# Antibody substitutions around a helical tyrosine of a YlbF family regulator

A tyrosine surrounded by charged side chains marks the helical site that this antibody Fv covers on a bacterial YlbF family regulator. The structures and binding effects described here are all computed, and only experiments could confirm them.

Target sequence: MSDSEMKEAIKEFADKIMASDTYKEYLYQREKIKKQPELYDKVNEFRQRNFELQNETDGEDLFDRMDAFEKEYEKFRENPLVDDFLRAELSFCRLMQEVDLLLAQAIDFEL

Starting Fv: VH: QVQLVQSGAEVKKPGASVKVSCKAFGYTFTDHFIHWVRQAPGQGLEWVGWINGYNGYTNYAQKFQGRVTMTRDTSISTAYMELSRLRSDDTAVYYCARERRPRGGLGIWGQGTMVTVSS VL: DIQMTQSPSSVSASVGDRVTIACRASESILFFLNWYQQRPGKAPQLLIYAANSLQSGVPSRFSGSGSGTDFTLTINSLQPEDFATYYCQQDLSDPSTFGGGTKLEIK

Predicted complex (target, then binder):
Amino acid sequence: MSDSEMKEAIKEFADKIMASDTYKEYLYQREKIKKQPELYDKVNEFRQRNFELQNETDGEDLFDRMDAFEKEYEKFRENPLVDDFLRAELSFCRLMQEVDLLLAQAIDFEL
Amino acid sequence: QVQLVQSGAEVKKPGASVKVSCKAFGYTFTDHFIHWVRQAPGQGLEWVGWINGYNGYTNYAQKFQGRVTMTRDTSISTAYMELSRLRSDDTAVYYCARERRPRGGLGIWGQGTMVTVSS
Amino acid sequence: DIQMTQSPSSVSASVGDRVTIACRASESILFFLNWYQQRPGKAPQLLIYAANSLQSGVPSRFSGSGSGTDFTLTINSLQPEDFATYYCQQDLSDPSTFGGGTKLEIK
């Protein structure tokens, strides 16, 4: 199979993903939240803060700081724009994980 | 039943201001964007801007920037559009419309408010 | 701003005909294209969103196609209630913009 033939096959496959309701919902919600860039930036801030908290060793007040973070995050998600984006993103991530698994199974490649 | 009900027709002189209301029924007002779209007599549709019902954030078309203010009162599920320094070419029907969730498009429209600006 | 060009500006057709209406964006809008129907004296009504998704309650004789810059609304087997003005709209970029409209008239 030539490099050109492989690229064409990948395009056909990508087109089917892009036609899915899951992809369309993700792209719509991503573009919508970007129209309020402070919210989009705050999503990234929460991801970074969560990552940092998960990587900390036991500190004196770590439990209290994790609890405060969870409450702040839950309040942030009360914004429907944020909640819709996070749900759509999760669904798309799961679709791509399923695609990876199905491809691995189809070519008998163990993951 | 989901609907948007707008305030009545207005007749204004050039230089005045108008404030159009849009009251929402049958859904959680803070869950959706409200867009404002106008239509001059015999003409097409023109987007004015949107307001996020949850946080009140707005975005306006550049030609209205500085003259339009969109607000909302969540306690009465009502959006407002105020247009100042009116001129004759602001004569139009002004619609409010609710944006779809989870995907786009303006799925629910108010009945429209005729604003006439005449000298 | 993204400019939306509709063609034709008007079309005359008979009940039972197939009608197509074109909409072209000045730059790619991916699938962020909506179609509306407006009857005289009434507010617009959403027909199609996301280029090809049918709004709830809209008859299946309406369909949308296209992506990128070129889009088409198709009405199969035209009915008397379909005589109206049709608008496309892009909602990728603010300001959101509408096409100039296509008036569909009975013959």

Antibody residues carry the label VH or VL, and unlabelled residues belong to the target. Numbering is sequential along each chain and follows no antibody scheme.

In the starting complex, VL CDR1 and VH CDR3 meet at the tyrosine, Tyr28. VL CDR1 also covers Lys24 and Leu27, while VH CDR3 forms salt bridges with Asp21, Lys32 and Asp84. VL CDR3 engages Glu31 and Lys35, and VH CDR2 reaches Gln36 and the stretch from Glu78 to Pro80.

## The CDR1 loops along the Tyr28 helix

The first mutant combines VL Phe31Val with VL Phe32Tyr and ranks worse than the starting design. The short valine gives up Leu27 and only grazes Lys24. The new tyrosine keeps the packing on Tyr28 and hydrogen bonds to the Lys24 backbone, but leaves Leu27 and Glu31. The salt bridge from VH Arg103 to Asp21 also disappears. The added polar contact apparently cannot repay these losses.

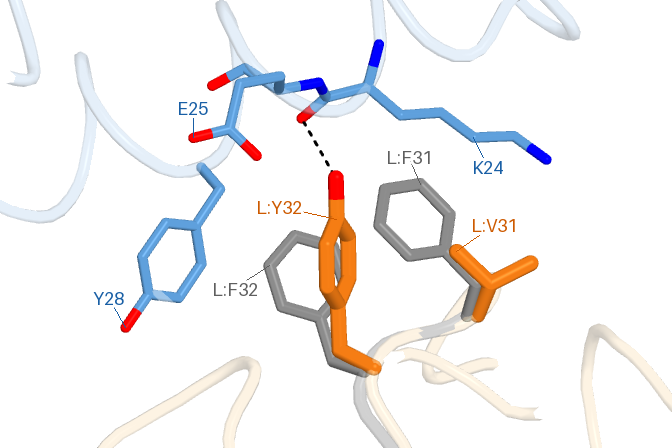
VL Phe31Val and VL Phe32Tyr near target Lys24, Glu25 and Tyr28, with the old binder laid onto the new pose, old side chains in gray, new ones in orange and target residues in blue. In every panel, a dashed line is a polar contact in that particular model; only those that persist from model to model count as bonds in the text.

In VH CDR1, the paired substitutions VH His32Tyr and VH Phe33Asn have a positive predicted effect, and this mutant becomes the running best. Neither residue at VH 32 makes a steady target contact. VH Phe33 lies against Lys32 and Leu81, whereas the asparagine only brushes Lys32. The contacts do not explain the gain, although a small polar residue may suit the charged surroundings. Neither substitution can take the credit alone.

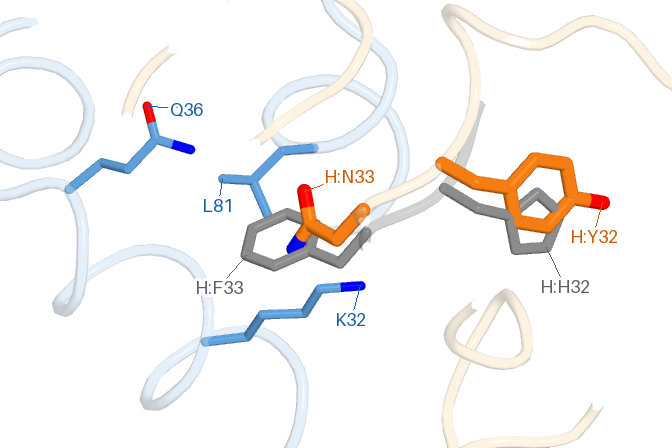
VH His32Tyr and VH Phe33Asn with target Lys32, Gln36 and Leu81.

VL Phe32Trp is expected to reduce affinity greatly. The phenylalanine fits against Leu27, Tyr28 and Glu31, but with tryptophan the antibody can no longer be placed reliably on the target. A plausible inference is that the space is too tight for an indole ring.

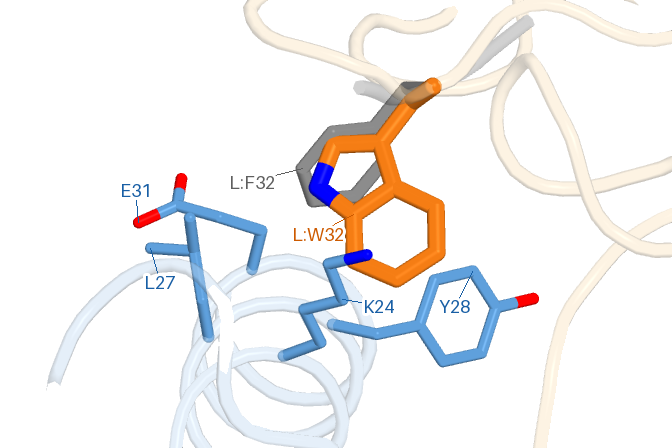
VL Phe32Trp with target Lys24, Leu27, Tyr28 and Glu31.

With VL Phe31Val and VL Phe32Lys, predicted affinity is far lower. In the running best, both phenylalanines rest on Leu27 and Tyr28, while the mutant yields no trustworthy binding geometry. Removing both rings and bringing a charge to this nonpolar patch probably undermines the VL side of the interface.

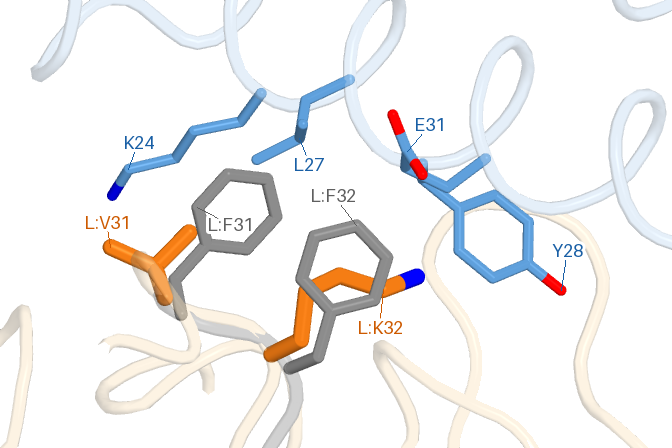
VL Phe31Val and VL Phe32Lys with target Lys24, Leu27, Tyr28 and Glu31.

## VH CDR2 and the neighbouring loops

VH Tyr54Gln, in CDR2, ranks worse than the running best. The tyrosine spans Glu78, Asn79 and Pro80, but glutamine finds no lasting partner. The antibody shifts, bringing VH Trp50 and VH Asn52 onto Pro80, while VH Asn55 exchanges its hydrogen bond with Gln36 for one with the Glu78 backbone. Aromatic rings pack well on proline, and this one may help to position the loop.

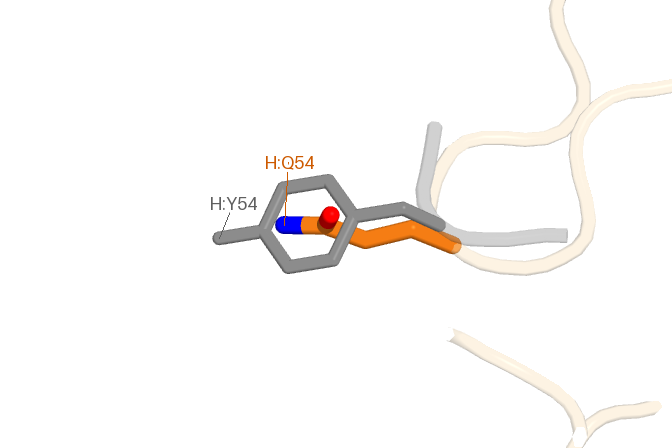
VH Tyr54Gln, with the old binder laid onto the new pose.

For VH Tyr54Met, the predicted effect is negative. Methionine still covers Asn79 and Pro80 but misses Glu78, and the hydrogen bond from VL Asp91 to Tyr28 is lost. A flexible nonpolar chain seems an incomplete replacement for the flat ring.

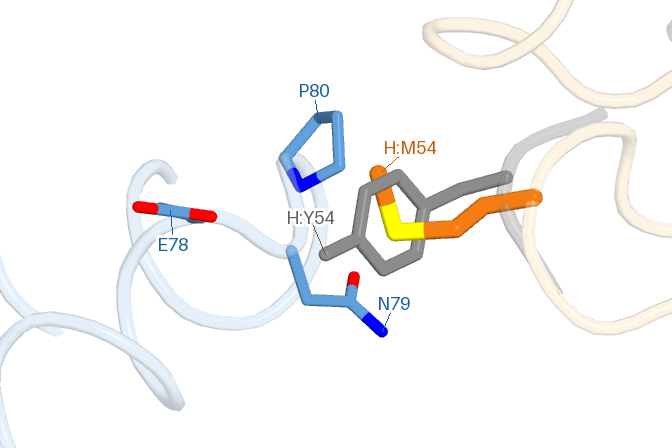
VH Tyr54Met with target Glu78, Asn79 and Pro80.

A mutant carrying VH Asn33Tyr and the CDR2 substitution VH Asn59Pro ranks far worse. The tyrosine restores aromatic packing on Lys32 and Leu81, and VH 59 has no steady target contact before or after. Elsewhere, VH Glu99 replaces VL Asp91 as a hydrogen-bond partner of Tyr28. Proline may strain the backbone or the ring may crowd its neighbours, but this mutant cannot separate the two.

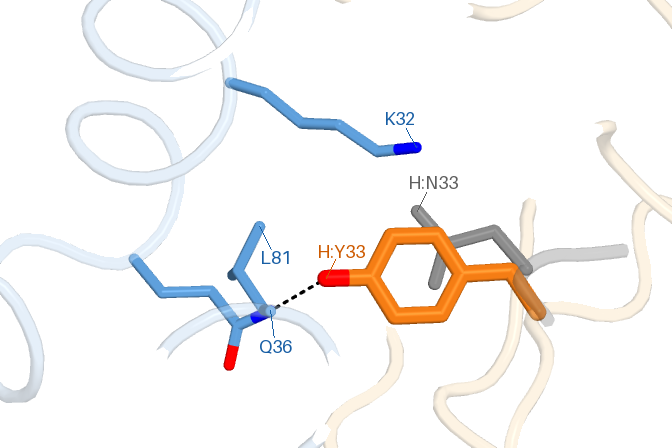
VH Asn33Tyr with target Lys32, Gln36 and Leu81.

Together, VH Gly104Met in CDR3 and VL Phe32Val are expected to reduce affinity sharply. Both original residues engage Tyr28, the glycine through a backbone hydrogen bond and the phenylalanine through its ring. The mutant complex is too uncertain for contacts to be assigned. Adding bulk at one position and removing it at the other probably spoils the fit around Tyr28.

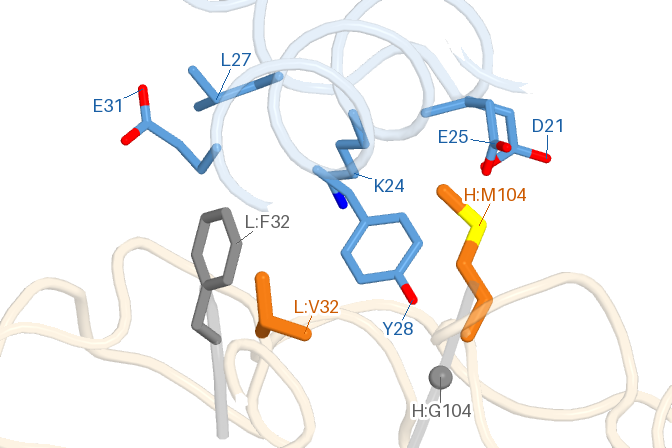
VH Gly104Met and VL Phe32Val with target residues including Lys24, Leu27, Tyr28 and Glu31.

Predicted affinity is lower with VH Asn55Leu. The asparagine in CDR2 hydrogen bonds to Gln36, whereas leucine, similar in size but nonpolar, makes only glancing contact with Asn79. The bond between VL Asp91 and Tyr28 also drops out. This position appears to need a polar group facing Gln36.

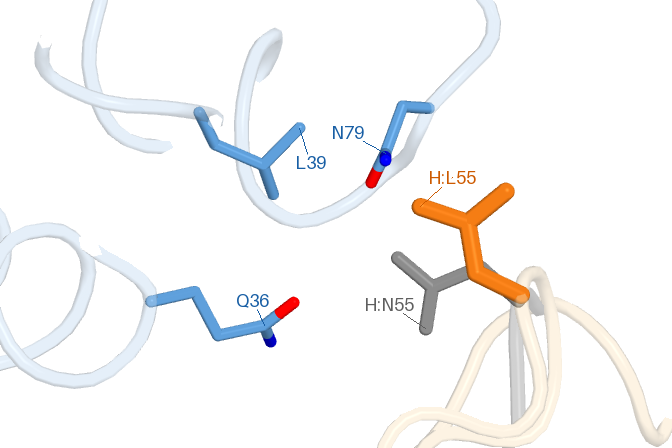
VH Asn55Leu with target Gln36, Leu39 and Asn79.

Combining VL Phe31Gln with the CDR2 substitution VL Asn52Trp has a negative predicted effect. Packing by VL Phe31 on Lys24, Leu27 and Tyr28 dwindles to a light touch on Leu27, and the tryptophan loses even the asparagine's faint contact with Lys24. The antibody also moves, drawing VH Trp50 from Gln36 to Pro80 and Leu81. A ring added at VL 52 does not seem to replace the one removed from VL 31.

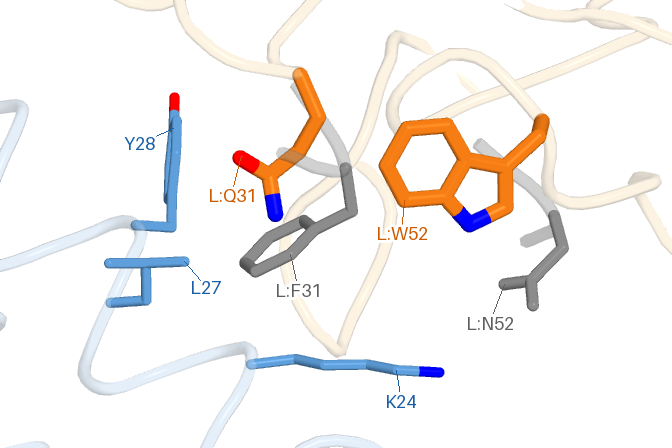
VL Phe31Gln and VL Asn52Trp with target Lys24, Leu27 and Tyr28.

## The VH contacts with Tyr28, Gln36 and Asp84

VH Tyr57Glu in CDR2 and VH Arg101Tyr in CDR3 give a much lower predicted affinity. The glutamate still lies against Gln36. The new tyrosine trades the arginine's salt bridge with Asp84 for packing on that residue and a hydrogen bond to Arg87, and VH Gly104 loses its backbone bond to Tyr28. The missing charge pair, the smaller side chain at VH 57 and the altered CDR3 contacts could each contribute.

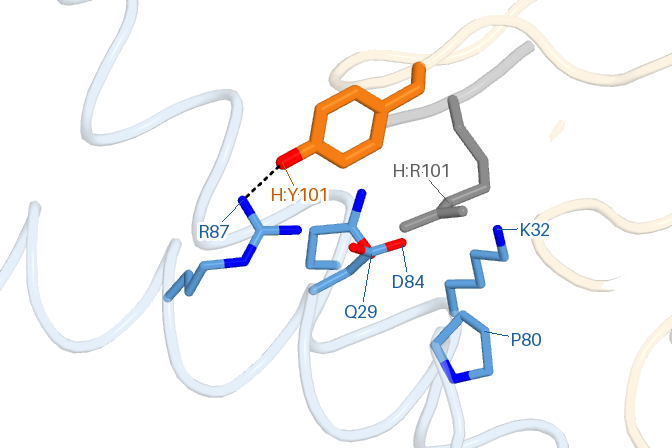
VH Arg101Tyr with target Gln29, Lys32, Pro80, Asp84 and Arg87.

The single substitution VH Asn59Glu ranks worse. Neither side chain holds a contact with the target, so the added charge gains no salt bridge with nearby Lys35. VL Phe32 loses its packing on Leu27, and VH Arg101 replaces VH Asp31 against Pro80. The local contacts offer no clear explanation.

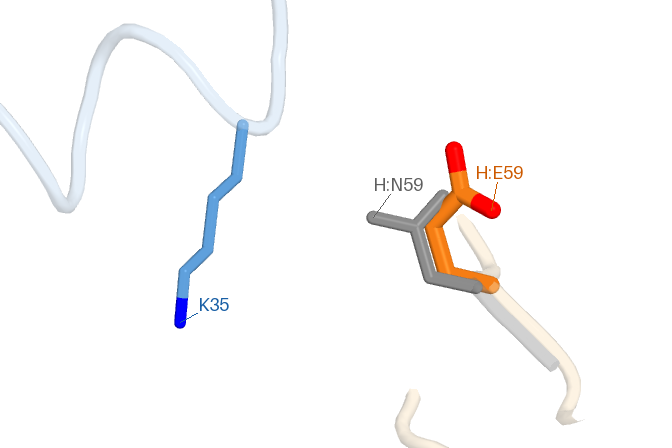
VH Asn59Glu with target Lys35.

The predicted effect of VH Gly104Tyr is strongly negative. Glycine brings the CDR3 backbone within hydrogen-bonding distance of Tyr28, and with tyrosine no dependable arrangement of the complex emerges. As with the earlier methionine, the likely difficulty is a lack of room or a backbone shape that favors glycine.

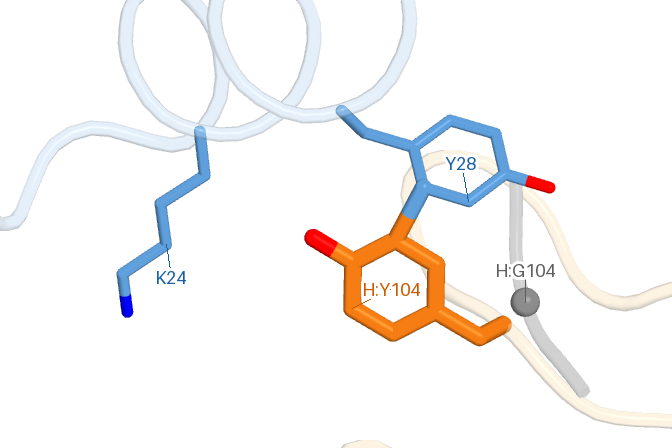
VH Gly104Tyr with target Lys24 and Tyr28.

VH Asn55Asp is expected to enhance affinity and is carried into the running best. Aspartate keeps the hydrogen bond to Gln36 and adds one to Asn79. VH Asn52 now bonds to Gln36 as well, while VH Trp50 moves from Gln36 to Lys35. A carboxylate is a good acceptor for side-chain amides, which may explain why aspartate helps where leucine does not.

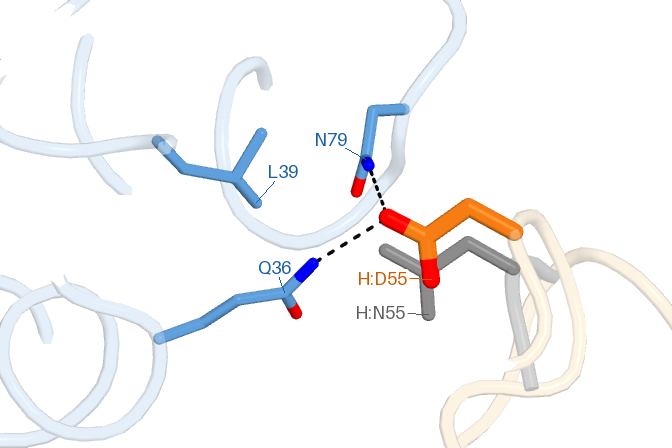
VH Asn55Asp with target Gln36, Leu39 and Asn79.

## The helix face from Glu25 to Lys35

On its own, VH Asn33Tyr ranks worse than the updated running best. The asparagine only skims Lys32 and Leu81, whereas tyrosine presses on Lys32 and hydrogen bonds to Gln36. However, VH Arg103 loses its packing on Glu25 and VL Asp91 its bond to Tyr28. A large ring here appears to gain local contacts at the expense of the wider fit, in keeping with the earlier mutants at this position.

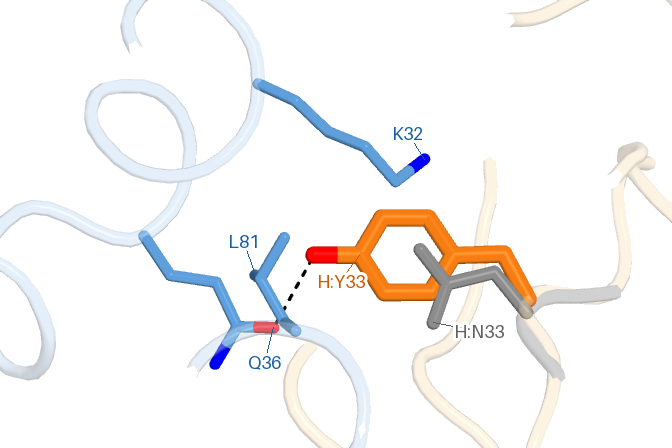
VH Asn33Tyr with target Lys32, Gln36 and Leu81.

VH Asn33Glu with VH Arg101Ser leaves predicted affinity about unchanged, and neither is kept. The glutamate packs against Lys32. Serine gives up the arginine's contact with Pro80 and its salt bridge with Asp84 but hydrogen bonds to Gln29, while VH Glu99 gains contacts with Tyr28. The Asp84 salt bridge therefore seems replaceable, at least in this combination.

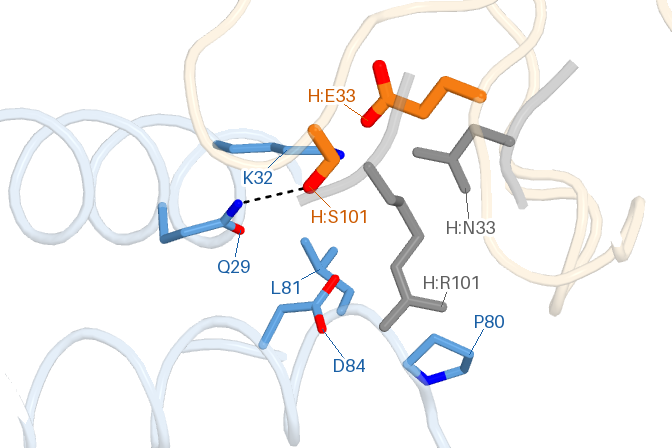
VH Asn33Glu and VH Arg101Ser with target Gln29, Lys32, Pro80, Leu81 and Asp84.

For VL Leu30Lys in CDR1 with VL Ser93Asp in CDR3, the predicted effect is roughly neutral, so the running best stands. The lysine loses the leucine's packing on Leu27 and sits near the like charge of Arg30. The aspartate, like the serine before it, scarcely reaches Lys35. These contacts look unfavorable and do not explain why the pair is tolerated.

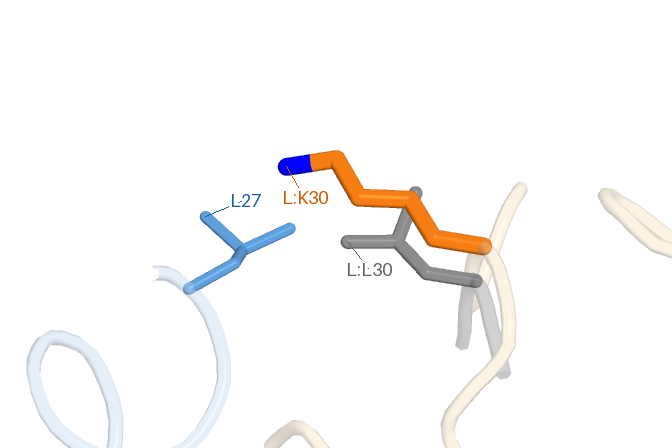
VL Leu30Lys with target Leu27.

With VH Pro102Thr in CDR3, predicted affinity is higher, and the substitution is kept. Threonine retains the packing on Glu25 but not the proline's backbone hydrogen bond to Gln29. Tyr28 gains hydrogen bonds with VH Glu99 and the VH Arg100 backbone, although VH Arg103 no longer rests on it. VH Trp50 returns to Gln36, and VH Asp55 releases Asn79. Removing the proline's constraint may let CDR3 settle more favorably around Tyr28.

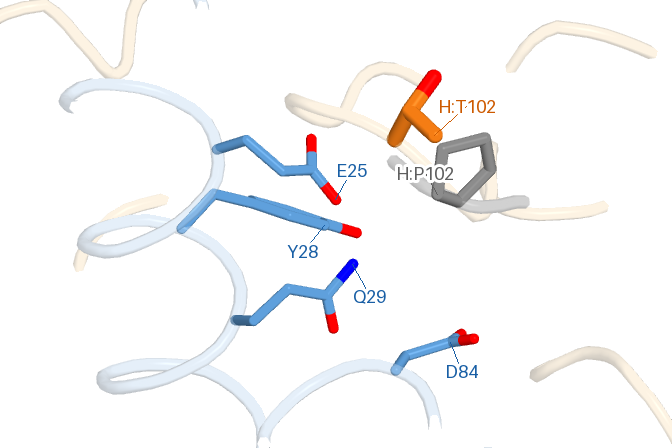
VH Pro102Thr with target Glu25, Tyr28, Gln29 and Asp84.

## The interface as a whole

The best design overall carries VH His32Tyr, VH Phe33Asn, VH Asn55Asp and VH Pro102Thr, with VL unchanged. It ranks far better than the start, and its interface is predicted with confidence.

Final Fv: VH: QVQLVQSGAEVKKPGASVKVSCKAFGYTFTDYNIHWVRQAPGQGLEWVGWINGYDGYTNYAQKFQGRVTMTRDTSISTAYMELSRLRSDDTAVYYCARERRTRGGLGIWGQGTMVTVSS VL: DIQMTQSPSSVSASVGDRVTIACRASESILFFLNWYQQRPGKAPQLLIYAANSLQSGVPSRFSGSGSGTDFTLTINSLQPEDFATYYCQQDLSDPSTFGGGTKLEIK

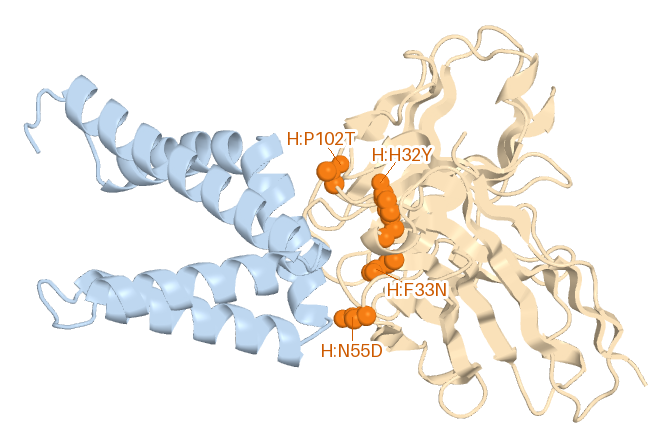
The final complex, with the target in pale blue, the binder in pale orange and the side chains that differ from the start as orange spheres.

The predictions favor a binder that surrounds Tyr28 with aromatic packing from VL and hydrogen bonds from VH CDR3. That means phenylalanine at VL 31 and VL 32 over the Leu27 patch, glycine at VH 104, and threonine in preference to proline at VH 102. In VH CDR2, they favor tyrosine at VH 54 against Asn79 and Pro80, and aspartate at VH 55 facing Gln36, which VH Trp50, VH Asn52 and VH Tyr57 also engage. Complementary charges complete the modelled interface: VH Glu99 with Lys32, VH Arg103 with Asp21, VL Asp94 with Lys35 and, perhaps less critically, VH Arg101 with Asp84.

The predictions disfavor tryptophan at VL 32, a large side chain at VH 104, a flexible replacement for the ring at VH 54, leucine at VH 55 and glutamate at VH 59. At VH 33, they prefer a small polar side chain to an aromatic ring, even though the ring touches more of the target.